Engineer: The target is aspartate dehydrogenase domain-containing protein.

Target sequence: MKIYIPSGAIAGIDGVKSANIAAVESVTLTTTKNPGGLGVDANKKTVLYEGPAREAVRKFPANVNVAATLSLAGIGLDKTKVRIIADPKVKNNIHEISVRGDFGELKTRVENVPSPRNPKTSYLAALSAIATLKRITEAVKVGT

Starting minibinder: HIDLSRIYFEYGDKEGKVVEIDGDKIKAKLTKDLATGKPVNKYLTIDLSSAKSYHIAAREKDGKEEPVLDVNAEDADVEEEDIN

Here is the predicted structure of the unmutated complex.
């Protein structure tokens, strides 16, 4: 039995996996959401958390999937840095990844349209699951 | 284009196959109830984005990987349709 973890609401997992073949210096996930989506009352851009992914997944359950996926593809829960930002001007959840290492530097940014019937989730997350099913059945696989 | 013939579906104790995908909407034909061991003849339509949890595994059959999409039954918005 093999388990497949879709990239979900983030991008660049292929680049993270490639970078991690060599030495990786840093991996950072920055998640920016409207305060309502984080369950906080903030009237300005506020950094709610900055630290290891292991603690972020405990404190911010809505970020568990993206933080866990990135950590598994990269350098693990203890070395992956997560920043959680509440921003009242943000309408759509934003996930940004920054990786530095021997390969160079990789940065991705996804601004996620929420799912129509479940605004707590990103539409891209469901689409990435379907893309994963497609990839498993394809004879020619493109990407890492 | 997605080869649906190889995609299996699980929903709680029921298993079947994916027969249609439209965006994040998935239609599956349920074929067996694992709790009772009896056949099932129902279509299930689900918005995958409405499900609280799901995961993807693959099993090997006749030398080919066959993915299984497993959706948590407790929190999904689903429509069921009996096949007569």
């Amino acid at each position: 039995m093999k388990i497949y973890i879709p990239s979900g609401a983030i991008a660049g997992i292929d680049g993270v996996k490639s970078a991690n073949i060599a030495a990786v210096e840093s991996v950072t996930l920055t998640t920016t959401k409207n305060p309502g989506g984080l369950g906080v009352d903030a009237n300005k851009k506020t950094v709610l958390y900055e630290g290891p992914a292991r603690e972020a997944v405990r404190k911010f359950p809505a970020n568990v999937n993206v933080a866990a996926t990135l950590s598994l593809a990269g350098i693990g829960l203890d070395k992956t840095k997560v920043r959680i930002i509440a921003d009242p001007k943000v309408k759509n959840n934003i996930h940004e990844i920054s990786v530095r290492g021997d390969f160079g530097e990789l940065k991705t940014r996804v601004e996620n349209v929420p799912s129509p019937r479940n605004p707590k989730t990103s539409y891209l997350a469901a689409l990435s699951a379907i893309a994963t099913l497609k990839r498993i059945t394809e004879a020619v696989k493109v990407g890492t | 284009h997605i080869d649906l013939s190889r995609i299996y579906f699980e929903y709680g104790d029921k298993e079947g196959k994916v027969v249609e995908i439209d965006g994040d909407k998935i239609k599956a034909k349920l074929t067996k109830d694992l709790a009772t061991g009896k056949p099932v003849n129902k279509y299930l339509t689900i918005d995958l984005s409405s499900a609280k949890s799901y995961h993807i595994a693959a099993r090997e059959k006749d030398g080919k990987e066959e993915p299984v999409l497993d959706v948590n039954a407790e929190d999904a918005d689903v429509e069921e349709e009996d096949i007569n």

Analyst: All structures and binding effects here are computed predictions, not experimental findings.

Engineer: Do binder substitutions R6S, I21D, D24N and A58L do anything to binding?

Analyst: Yes, they greatly weaken predicted binding. In the parent sequence, R6 hydrogen-bonds to the backbone of target T137, while I21, D24 and A58 touch target I130, Y123 and Y4, respectively. The variant has no reliable pose. Placing a charge beside hydrophobic I130 may contribute.

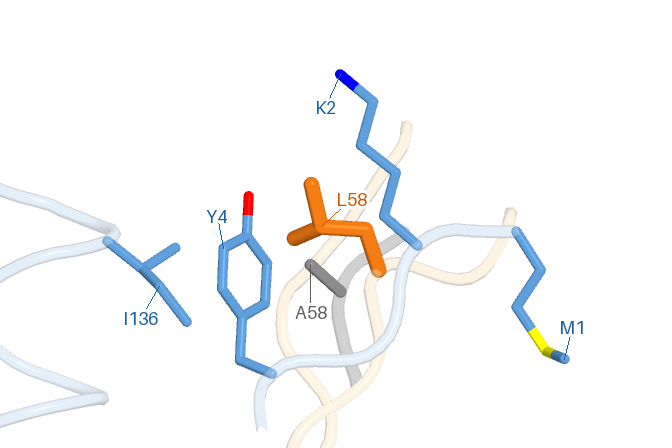
Binder A58L near target K2 and Y4, with the old side chain gray, the new one orange and target residues blue. In every panel, a dashed line is a polar contact in that particular model; the text counts only contacts that most of the models share.

Engineer: Would the H1F, A58R variant bind less well than the parent sequence?

Analyst: Yes, far less well in the prediction. Binder position 1 grazes target K134 either way. R58 keeps the backbone pairing with target K2 and adds a hydrogen bond to target Y4, but binder E65 loses its bonds to both. The arginine may compete with E65.

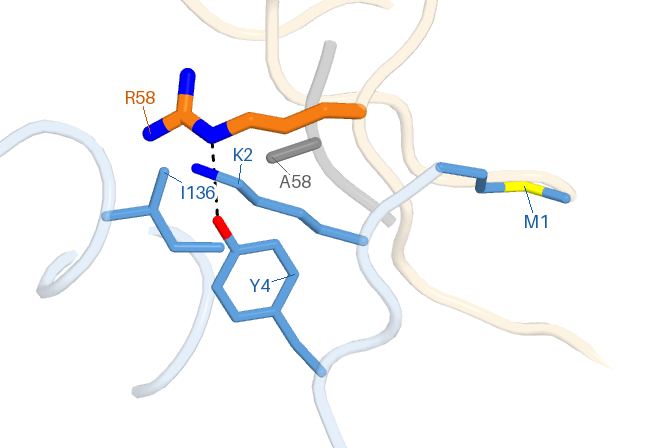
Binder A58R near target M1, K2 and Y4.

Engineer: Tell me what E65K and P67K do to affinity.

Analyst: They sharply lower predicted affinity, leaving no dependable pose. Binder E65 originally forms a salt bridge with target K2, and P67 rests against target L133, I136 and T137. Lysines plausibly bring repulsion to the first site and bury charge at the second.

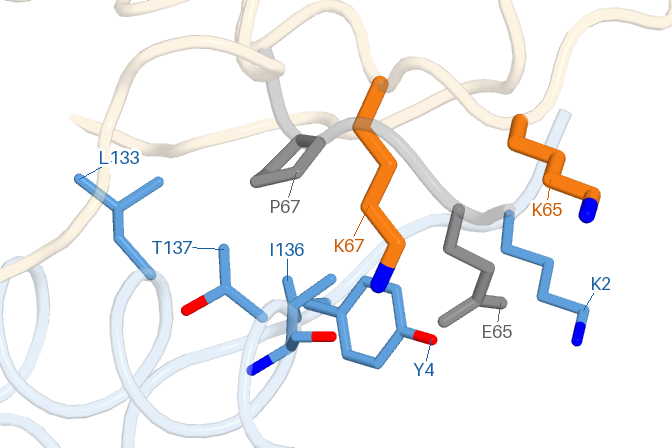
Binder E65K and P67K on the parent's pose, near target K2, Y4 and I136.

Engineer: What is the expected outcome of D47L, I56Y and A57L?

Analyst: Probably much diminished binding, with no trustworthy pose. In the parent, D47 pairs with target R117, A57 touches target M1, and I56 nestles among target Y4, A129, T132 and L133. Tyrosine may be too large there, though its effect is not isolated.

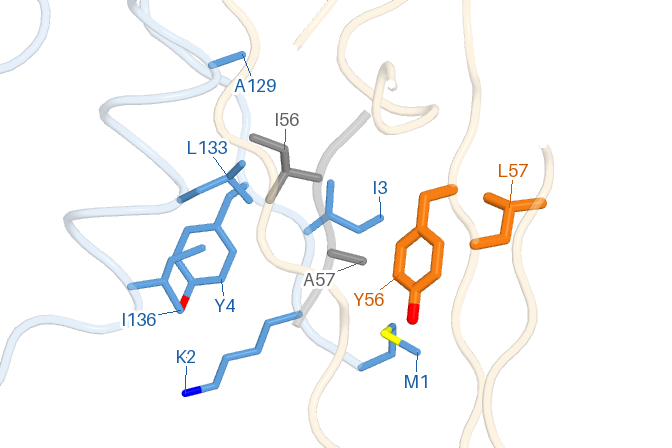
Binder I56Y and A57L on the parent's pose, near target M1, Y4 and L133.

Engineer: Is the R6Q, L69M variant worth pursuing?

Analyst: No, it is predicted to bind far worse, and its placement is uncertain. The substitutions alter binder residues that hold target T137 and L133. Glutamine may lack arginine's reach, or flexible methionine may fit less snugly than leucine.

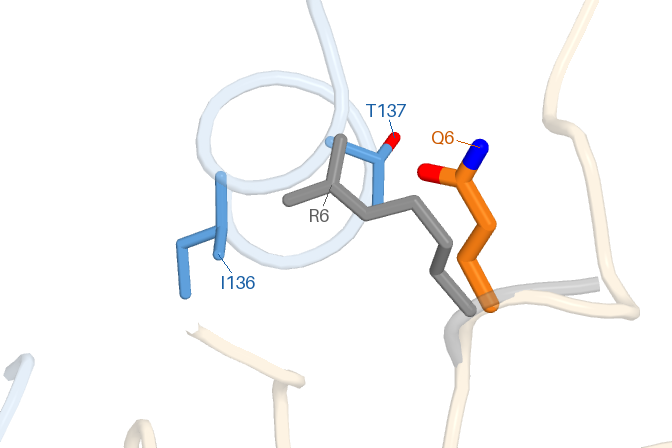
Binder R6Q near target I136 and T137.

Engineer: Do K14L, Y54F and A57T affect binding at all?

Analyst: Yes, they strengthen modelled binding, and this design becomes the parent sequence. Binder T57 reaches target I3 as well as M1, F54 keeps the contact with target A129, and position 14 has no steady contact either way. The added packing may help, but the credit cannot be divided.

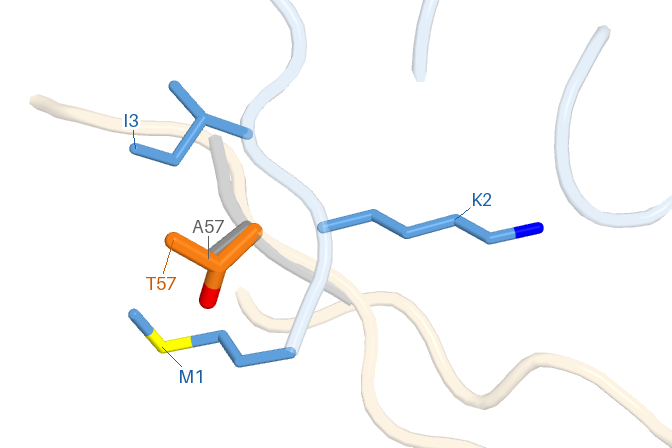
Binder A57T near target M1, K2 and I3.

Engineer: Would a design with I2Y, K29R and F54Y bind less well than this parent?

Analyst: No, it is expected to bind about as well, so the parent stays. Binder positions 2 and 54 still lie against target K134 and A129, respectively, and neither residue at 29 engages the target steadily.

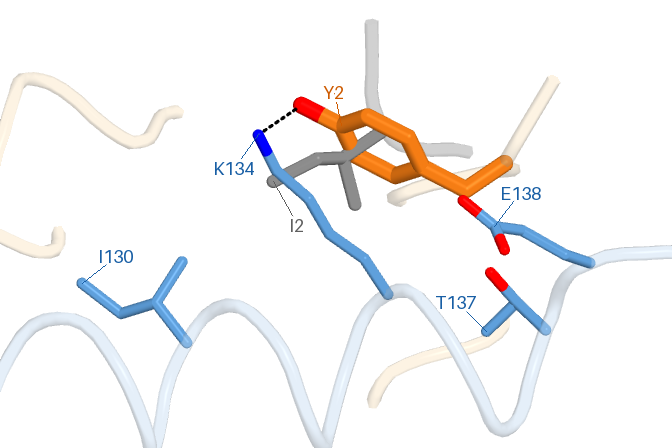
Binder I2Y near target K134 and T137.

Engineer: Tell me what H1Q, D24Y, D47Q and L69W do to affinity.

Analyst: They lower computed affinity greatly, and no clear pose emerges. In the parent, H1 and D47 only brush the target, whereas D24 meets target Y123 and A126, and L69 meets target L133. Large aromatics at those closer contacts could crowd the helix.

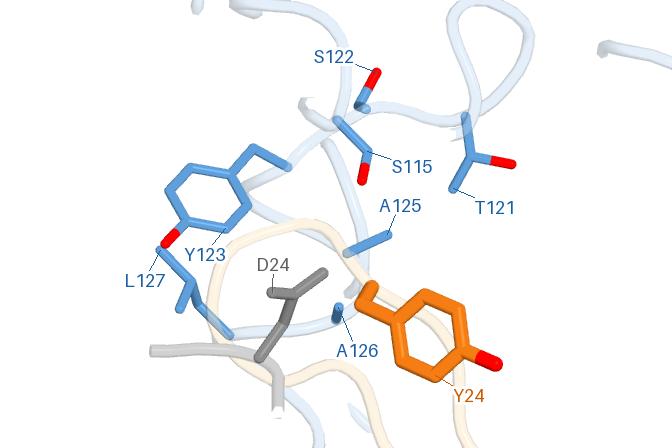
Binder D24Y on the parent's pose, near target Y123 and A126.

Engineer: What outcome is expected from I2Y, F54Y, T57A and D70F?

Analyst: Probably improved binding, and this becomes the parent sequence. Binder F70 packs against target M1, where aspartate made no lasting contact. Y54 hydrogen-bonds to the target backbone at A125 and A126, Y2 stays against target K134, and A57 gives up target I3. Since I2Y and F54Y were neutral alongside K29R, D70F is a plausible contributor, though not an isolated one.

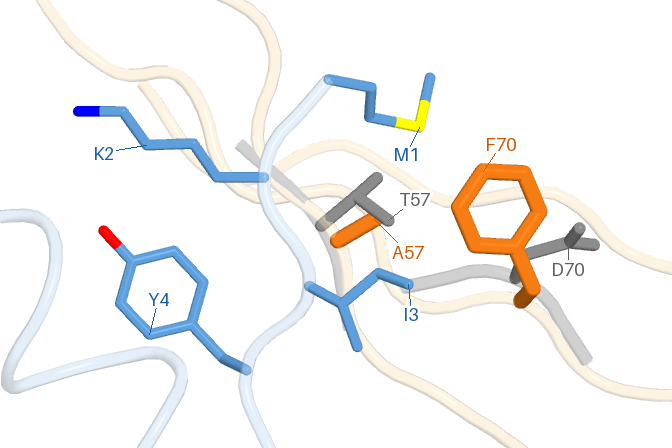
Binder T57A and D70F near target M1 and I3.

Engineer: Is a design with D3N, I26M, R59K and P67I worth pursuing?

Analyst: No, predicted binding is far worse. Target T137 loses its hydrogen bonds with binder positions 3 and 6 and its packing with position 67. Binder K59 drops a faint contact with target M1. Binder M26 settles against target L133, apparently without making up for the looser hold on the helix end.

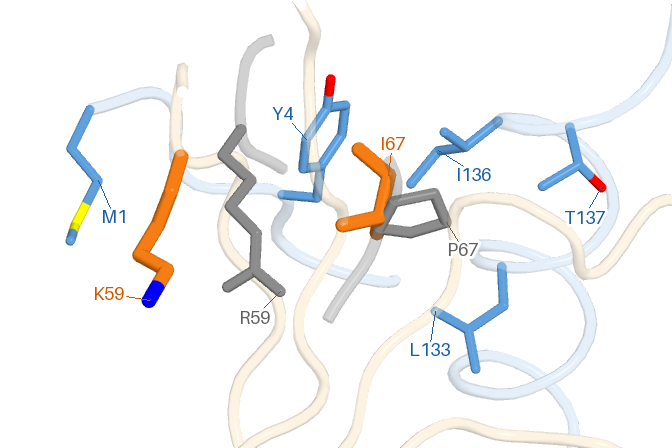
Binder P67I and R59K near target M1, I136 and T137.

Engineer: Do S50G, I56T and D77N do anything to binding?

Analyst: Yes, they weaken it greatly in the prediction. Binder T56 keeps its backbone pairing with target Y4 but stops packing against Y4 and T132. N77 loses the salt bridge to target R117, while position 50 stays peripheral. Threonine may be too small and polar for this site, though the lost charge pair could also matter.

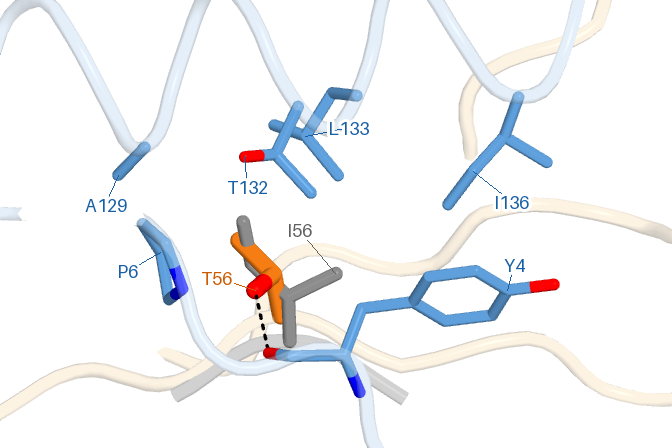
Binder I56T near target Y4, A129, T132 and L133.

Engineer: Would the H1N, I21K, D24W, L48T variant bind less well than the parent?

Analyst: Yes, it is predicted to bind far less well, with no credible pose. Binder H1 is marginal in the parent, but I21 touches target K134, D24 touches target Y123, and L48 covers target A126 and I130. Charge repulsion, crowding and lost hydrophobic contact are all possible causes.

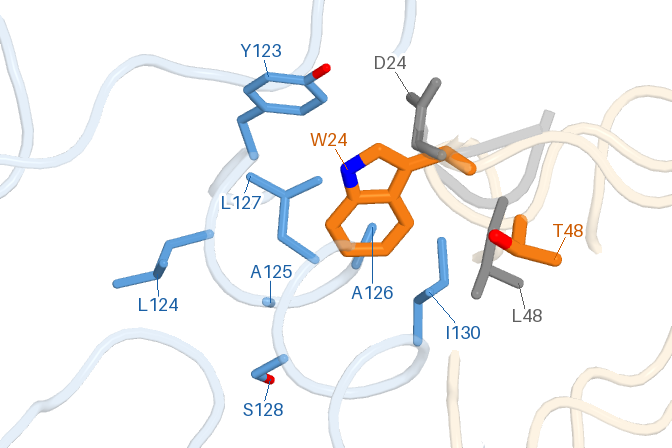
Binder D24W and L48T on the parent's pose, near target Y123, A126 and I130.

Engineer: Tell me what D3I, I26V, A57M and F70R do to affinity.

Analyst: They lower modelled affinity steeply. Binder M57 still touches target M1, but R70 loses the contact that phenylalanine made there. I3 on the binder loses the backbone hydrogen bond to target T137, and V26 no longer skims the helix. Losses at both sites may add up.

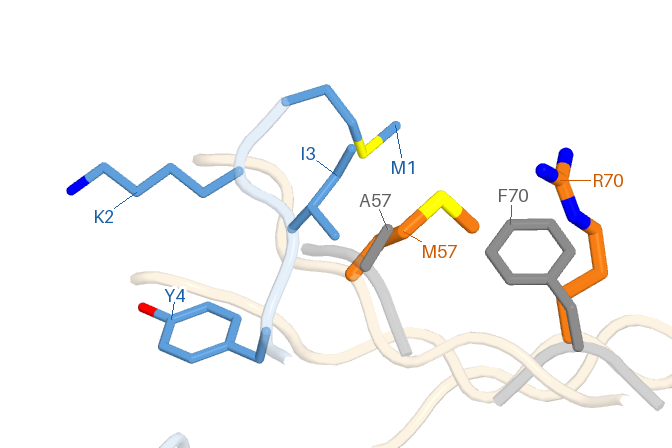
Binder A57M and F70R near target M1 and I3.

Engineer: What is the expected outcome of R6D and Y54F?

Analyst: Probably much diminished binding. Binder D6 lets go of target T137, and F54 trades hydrogen bonds to target A125 and A126 for packing. Phenylalanine at 54 appeared in an earlier improvement, so losing the arginine is the likelier cause.

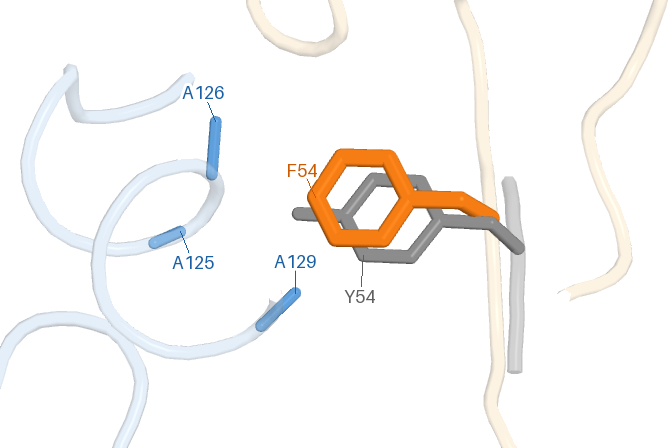
Binder Y54F near target A125, A126 and A129.

Engineer: Is the D47I, V68I variant worth pursuing?

Analyst: Yes, it is predicted to bind better and becomes the parent sequence. Binder I47 still lies against target R117, though without the salt bridge. I68 just reaches target M1, and binder E65 gains contact with target I136. These contacts do not clearly explain the gain; isoleucine may suit the strand at 47 better than aspartate.

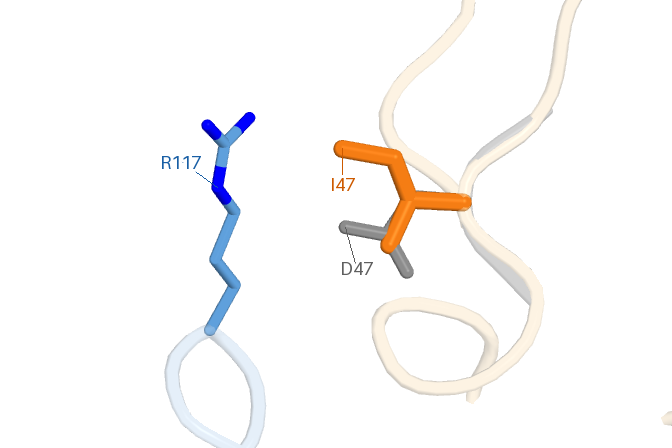
Binder D47I near target R117.

Engineer: Do I21T and A58K change binding at all?

Analyst: Yes, they greatly weaken predicted binding. Binder T21 shifts from target K134 to I130, while K58 keeps its backbone pairing and adds a hydrogen bond to target Y4. Elsewhere, binder D3, I7 and L48 lose contacts with target T137, L133 and A126, respectively, suggesting a less favorable seat on the helix.

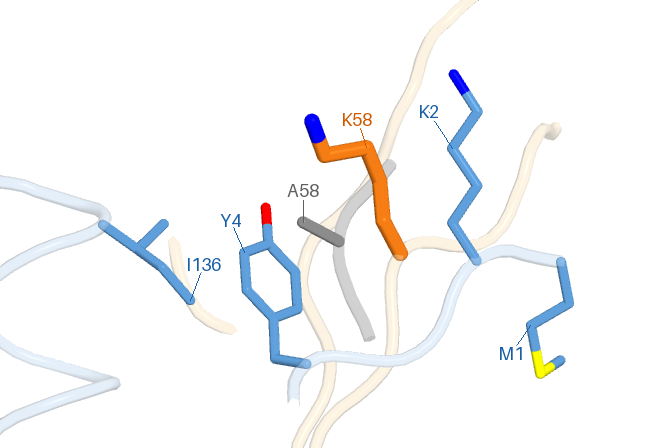
Binder A58K near target K2, Y4 and I136.

Engineer: Which design comes out best overall?

Analyst: The one carrying I2Y, K14L, D47I, V68I and D70F, with positions 54 and 57 back at their starting residues. It is predicted to bind far better than the start, with a confidently modelled interface.

Final sequence: HYDLSRIYFEYGDLEGKVVEIDGDKIKAKLTKDLATGKPVNKYLTIILSSAKSYHIAAREKDGKEEPILFVNAEDADVEEEDIN

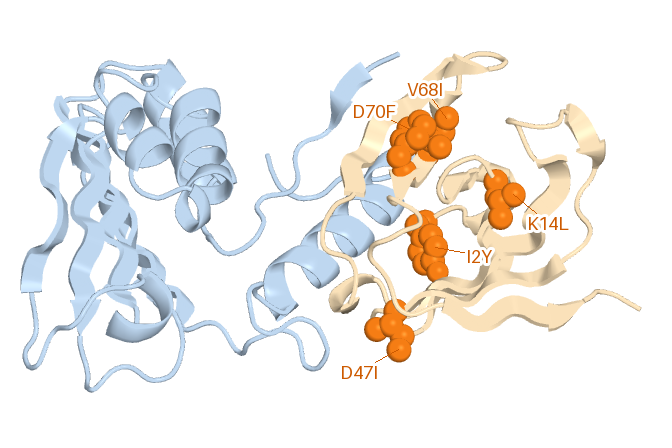
The final complex, with the target pale blue, the binder pale orange and side chains that differ from the start as orange spheres.

Engineer: What does this target want from a binder?

Analyst: The predictions favor a binder strand that pairs, through the backbones of I56 and A58, with target Y4 and K2. They favor a medium-sized hydrophobic side chain at 56, a small one at 58, and an acid at 65 to meet target K2 and Y4. An aromatic at 70 can cover target M1.

Along the target helix, they favor nonpolar packing from binder I7, I21, L48, P67 and L69, an aromatic at 54, and hydrogen bonds from binder D3 and R6 to target T137. Target R117 accepts a hydrophobic neighbor at binder position 47, with D77 supplying the salt bridge.

The predictions argue against replacing binder R6, putting long side chains at 58 or large aromatics at 24, 56 or 69, making 21, 48 or 56 polar, and placing positive charge at 65, 67 or 70. Every design changes several residues together, so each of these preferences is an inference.